# Fitting a nanobody to the helices and tail of an AraC/XylS-type domain

How can a nanobody cover oily methionines on and beside a helix, hold a protein's tail, and still satisfy the polar backbone it buries? That was the problem posed by this site on an HTH AraC/XylS-type domain-containing protein from Enterocloster clostridioformis. Nothing was measured: every structure and outcome here was computed.

Target sequence: MDELSSRFAIQLETMHNMSRLNAIQGEMVYKYSLLVQNRSTRSYSPLIQKAVDFICLNLKDDLSLSTLSDQLSVHKSYLSTLFKRETGTTLTDFVTERRISHAIYLLNTTSEPVQEIASACGIPDLSYFTKIFRRKKGMTPTQYREMIKQPF

Starting nanobody: QVQLVESVGGLVQPGDSLRLSCAASGPTTPIYAMAWFRQVPGKEREFVSHIFGGGAANYADSVEGRFTISRDSAKRTVYLQMNTLAPEDTAAYYCAASSNPYNINPSQSAYSSWGQGTLVTVSS

The two are predicted to dock like this:
Amino acid sequence: MDELSSRFAIQLETMHNMSRLNAIQGEMVYKYSLLVQNRSTRSYSPLIQKAVDFICLNLKDDLSLSTLSDQLSVHKSYLSTLFKRETGTTLTDFVTERRISHAIYLLNTTSEPVQEIASACGIPDLSYFTKIFRRKKGMTPTQYREMIKQPF
Amino acid sequence: QVQLVESVGGLVQPGDSLRLSCAASGPTTPIYAMAWFRQVPGKEREFVSHIFGGGAANYADSVEGRFTISRDSAKRTVYLQMNTLAPEDTAAYYCAASSNPYNINPSQSAYSSWGQGTLVTVSS
């Protein structure tokens, strides 16, 4: 089905039923919308589409250039060059951005400690996670939670 | 849809101060960030400052140390205190707001609601 992700109706099996779709699956709708947005905003080559899909579904795993090139059966330099040309960003930056986006979702929807969220997003070093989060979002993960608790 | 109303800007001399305000009205949808952007005719709109729910704030390098963004704890209002104004600060200033907690950054694309803009002129 994920190859059919632009056809979000096929995701109903993974969301169980419409009642649970509305009540539980804000996360599923969020992740699905990210996959659809990536596809609808650009037409990637099959190789890069496979890379992007793999990244988005495996954020907590090793997503180094070496691992992806092995997974996709291509040379590192070819993947690196083509990925940047088609996505506009390096593989490392793309992975980091997706991990931070997932962290934001978890910070918003759970009460898990920041360290557990960092680990779930594939950046288990809390100091490094906080540094990257601050650089990308202009605030720490803790400040993000305060933003949610105290809107204008 | 959230509506944003900026205060009247002004014409000032170099070195002067000016304070802008922006009030949000309309639906009770939470606002997670409010921001100021500015635009000189013929140039792209640029980030000036934003402030989040909870009070954390960031500034563009060009204004850090001179401008201060703040919020009214009792109202859906933000202020931009502009000190030591220079001719380079002459621009239309726009207030912006975001109700999307998943897209928080200094890019104008992160903001779905915008004020009409108010002109600040610093004479040369």

Residues are numbered sequentially along each chain, without an antibody numbering scheme. Mutations always refer to the binder, and each design was built from and compared with the incumbent, the best design up to that point.

Initially, the binder's CDR1 lay against the target's terminal P151 and F152, CDR2 covered target M139 and M147, and CDR3 reached target N108 and Y144.

## The aromatic contacts and the loops around them

Y32W/Y102I was predicted to weaken affinity greatly. In CDR1, Y32 had rested on target M147, I148 and P151, while Y102 in CDR3 had hydrogen-bonded to target N108. Tryptophan is bulkier and isoleucine cannot make that bond, but no reliable complex emerged to show which mattered.

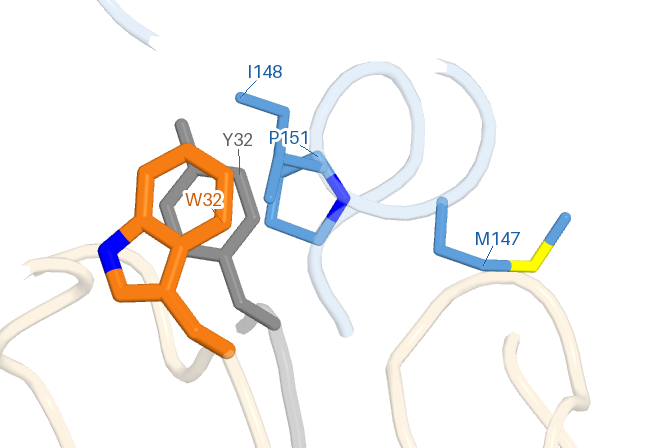
Y32W beside target M147, I148 and P151, with the old side chain gray, the new one orange and target residues blue. Here and below, any dashes link polar atoms that lie close in one sampled model; the text counts only contacts that most of the models share.

T29I/S107G probably made a better binder, and it became the incumbent. Neither position, in CDR1 and CDR3 respectively, held a steady target contact before or after. Elsewhere, the backbone of binder I104 gained a hydrogen bond to target K137, while framework R76 left target F152. The benefit may have come indirectly, through loop shape.

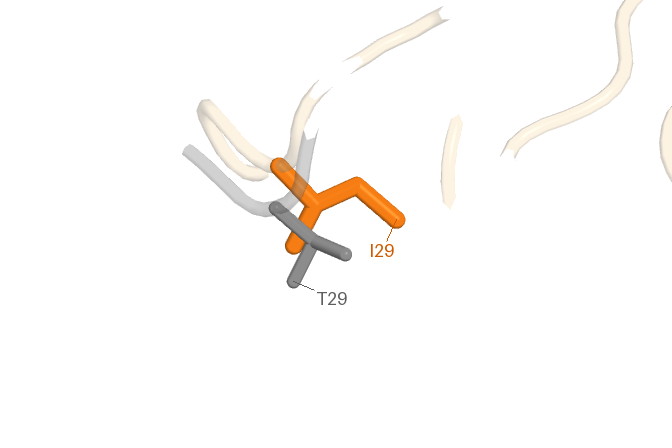
T29I, with no target residue close enough to draw.

With F52H/Y102I, predicted binding was far poorer. F52 in CDR2 had covered target M139 and M147, and Y102 had lain against target I104, Y105 and N108. Both mutations changed largely nonpolar contacts, and the variant had no dependable pose.

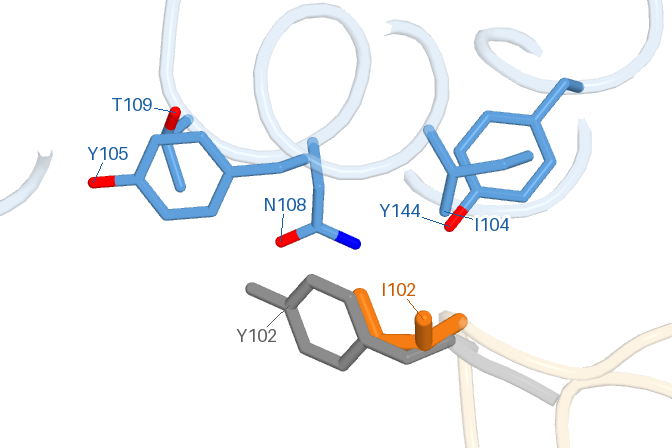
Y102I laid onto the earlier pose, near target I104, Y105, N108 and Y144.

P106F alone improved predicted affinity and was carried forward. The CDR3 proline had only grazed target K136, whereas phenylalanine settled against target G138. Glycine leaves its backbone exposed, plausibly offering a flat ring somewhere to lie. Binder N58 also gained packing there, although binder G53 lost a backbone hydrogen bond to target M147.

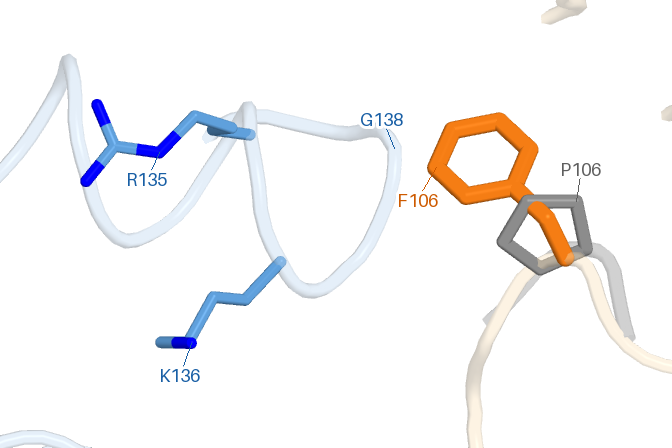
P106F beside target R135, K136 and G138.

## CDR1 and CDR2 along the helix and tail

P30I/Y32L/G53V probably made a much worse binder, with no trustworthy pose. P30 and Y32 had both touched target P151, and G53 in CDR2 had skimmed the helix end and tail. Valine may have crowded that space, or CDR1 may have missed its rings.

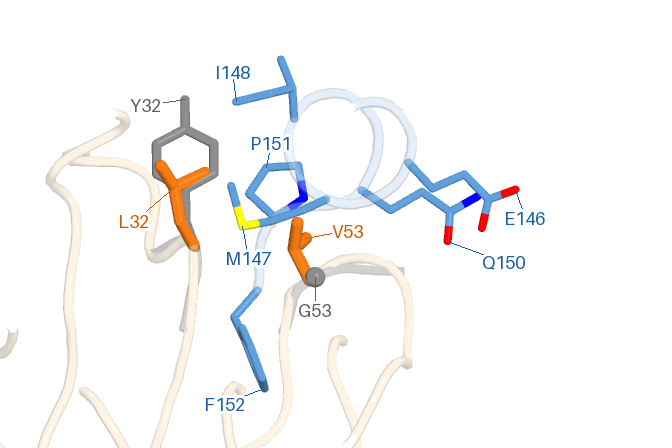
Y32L and G53V laid onto the earlier pose, near target M147, I148, P151 and F152.

Under G54F/F106L, binding was expected to be far poorer. G54 had made a backbone hydrogen bond with target Q150. Phenylalanine instead packed against target Q143, E146, M147 and Q150, while L106 lost hold of target G138. The bond from binder I104 to target K137 also vanished. New packing apparently did not repay these losses.

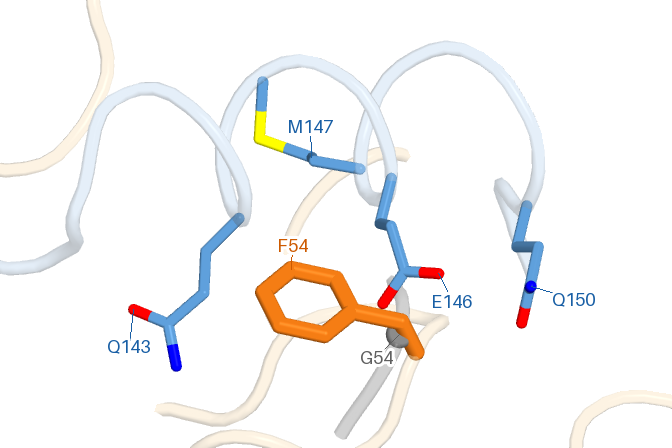
G54F near target Q143, E146, M147 and Q150, with the old binder laid onto the new pose.

I31E/F52W sharply weakened predicted affinity and could not be placed with confidence. In CDR1, I31 had gripped target F152 through both packing and a backbone hydrogen bond. Glutamate would bring charge to that oily ring, and tryptophan might overfill the space F52 occupied over the target's methionines.

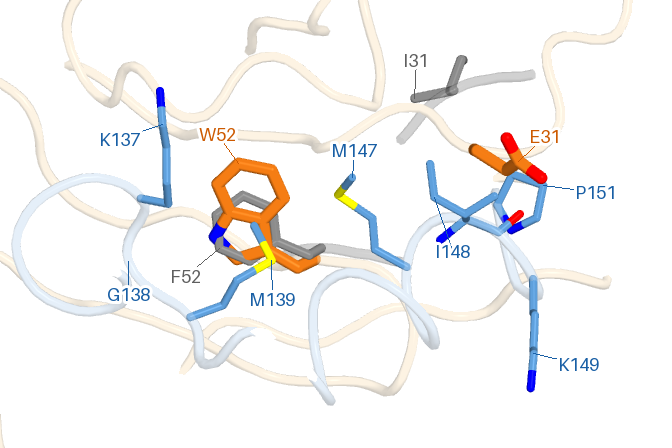
F52W and I31E laid onto the earlier pose, near target M139, M147 and P151.

I51F/G54R was probably a much worse binder, leaving no credible complex. I51 had packed against target F152, and G54 had bonded to the backbone of target Q150. Both CDR2 replacements added bulk, perhaps more than the tail could accommodate.

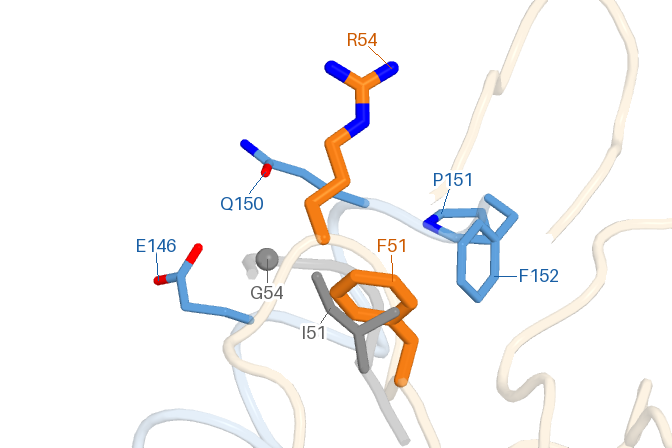
G54R and I51F near target E146, Q150, P151 and F152.

## CDR2 and CDR3 around the methionine patch

With A56V/N58D/Y102D, modelled binding was far poorer. V56 kept alanine's contact with target Q143, but D58 lost asparagine's hydrogen bond to the backbone of target G138. D102 traded packing on target I104 and N108 for a salt bridge and backbone hydrogen bond with target K137. Binder P101, I104 and F106 also lost contacts, so the new charge pair seemed insufficient compensation.

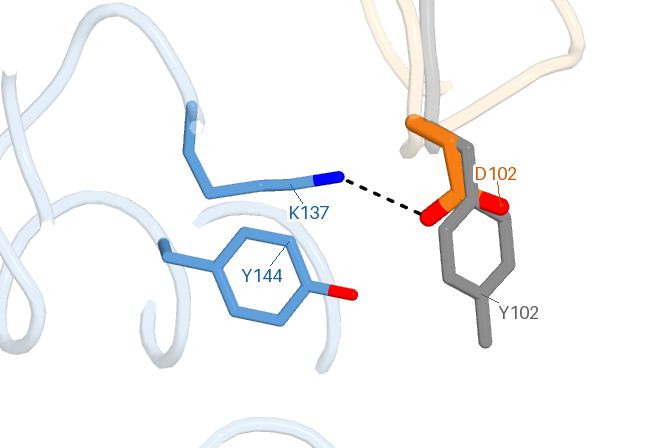
Y102D near target K137 and Y144, with the old binder laid onto the new pose.

I29T/F52Y/F106T greatly weakened predicted affinity. Position 29 still made no steady contact, and Y52 still covered target M139 and M147. However, T106 no longer packed on target G138, and binder I104 lost its bond to target K137. Removing the ring at 106 was a plausible cause, though it was not isolated.

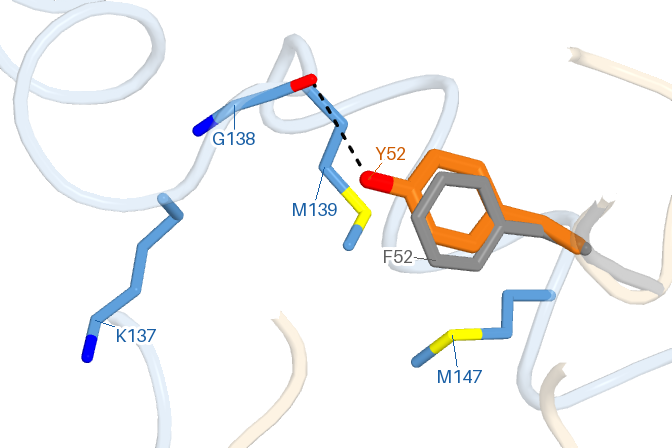
F52Y near target K137, G138, M139 and M147, with the old binder laid onto the new pose.

A33F/N58T/I104W probably made a much worse binder, and its pose was unresolved. A33 in CDR1 had brushed target F152, N58 had bonded to target G138, and binder I104 had nestled against target K137, M139 and M147. The large rings may not have fitted, and threonine has less reach than asparagine.

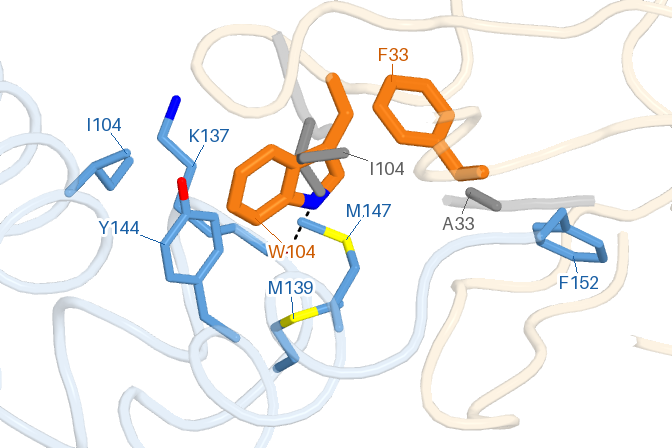
I104W and A33F near target K137, M139, Y144, M147 and F152.

With F52H alone, binding was expected to be far poorer, and no reliable pose remained. Histidine is smaller and more polar than phenylalanine, so it presumably made a poor cover for target M139 and M147. This mutation could have sufficed to explain the earlier F52H/Y102I result, leaving Y102I's own effect unknown.

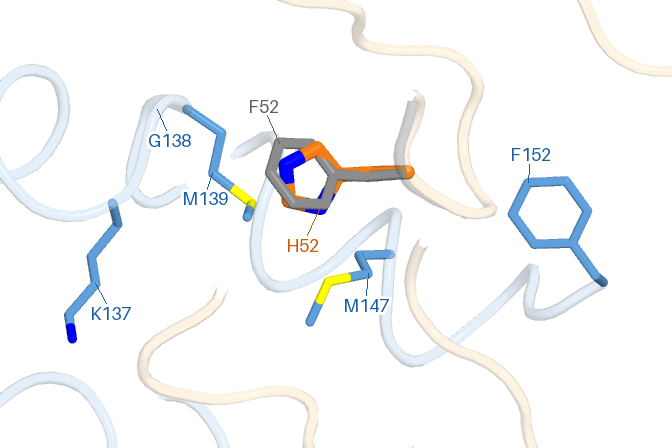
F52H laid onto the earlier pose, near target G138, M139 and M147.

N58Y/N105Q/F106H steeply lowered predicted affinity and gave no convincing complex. N58 and F106 had both met target G138, while N105 had only grazed target K136. Removing N58's amide and making the ring at 106 polar may have loosened the hold on that target loop.

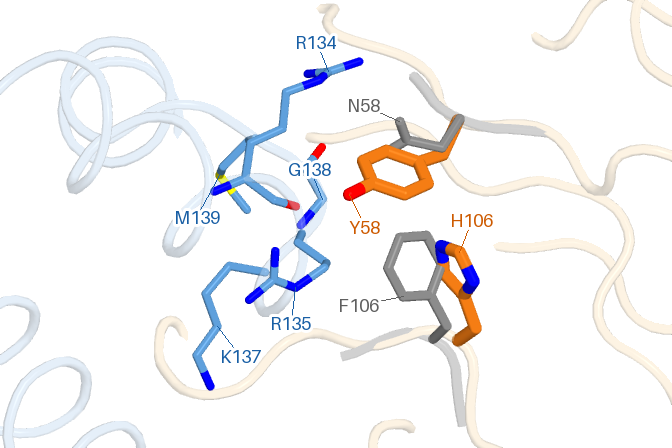
N58Y and F106H laid onto the earlier pose, near target R135, K137, G138 and M139.

A56V/I104V/N105G probably made a better binder and became the incumbent. V56 stayed against target Q143, and G105 lightly touched target K136 and K137. V104 kept isoleucine's backbone bond and packing while also reaching target Y144, and binder F52 gained contact with target G138. Smaller side chains may have let CDR3 sit closer, but no single mutation could be credited.

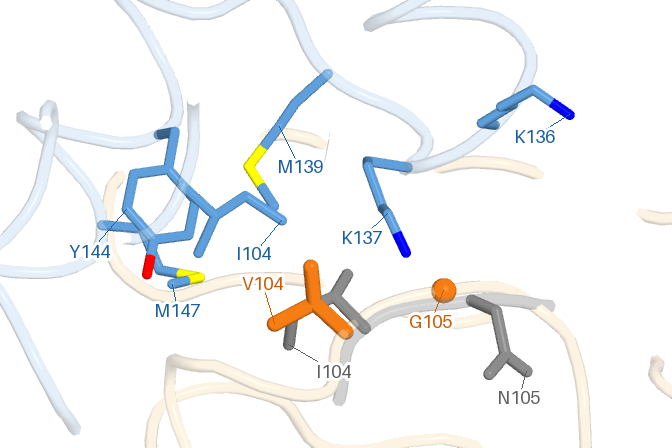
I104V and N105G near target K136, K137, M139, Y144 and M147.

With Y32F/F52I, predicted binding was poorer. F32 retained tyrosine's contacts, and I52 still met target M139 and M147 but no longer G138. Binder V78 and F106 gained packing on target F152 and K137 respectively, yet binder G54 lost its backbone bond to target Q150. Either the missing hydroxyl or the missing ring may have shifted the loops.

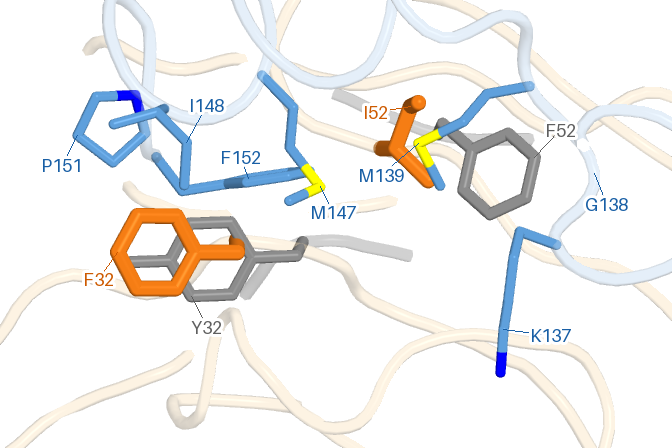
Y32F and F52I near target G138, M139, M147, I148 and P151.

## The interface as a whole

The best design carried T29I/A56V/I104V/N105G/P106F/S107G. It was predicted to bind far better than the starting nanobody, with a confidently modelled interface.

Final nanobody: QVQLVESVGGLVQPGDSLRLSCAASGPTIPIYAMAWFRQVPGKEREFVSHIFGGGVANYADSVEGRFTISRDSAKRTVYLQMNTLAPEDTAAYYCAASSNPYNVGFGQSAYSSWGQGTLVTVSS

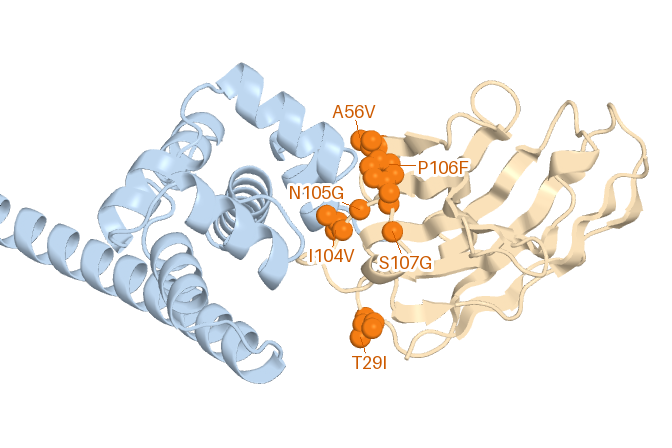
The final complex, with the target pale blue, the binder pale orange and side chains that differ from the start as orange spheres.

The predictions favored nonpolar cover for target M139 and M147, supplied by phenylalanine at binder position 52 and a compact aliphatic residue at 104. Phenylalanine at 106 suited target G138. Around the target's tail, they favored keeping binder P30 and Y32 against P151, and binder I31, M34, I51 and R71 against F152. Binder Y102 covered target Y105 and N108.

Backbone hydrogen bonds held this packing in place, linking binder I31, G54, N58, P101 and V104 to target F152, Q150, G138, Y144 and K137, respectively. The predictions argued most directly against histidine at 52. More tentatively, because those mutations came in groups, they disfavored other replacements at 52, side chains at glycines 53 and 54, large rings at 33, 51 and 104, replacing Y32, N58, Y102 or F106, and trading nonpolar packing for charge.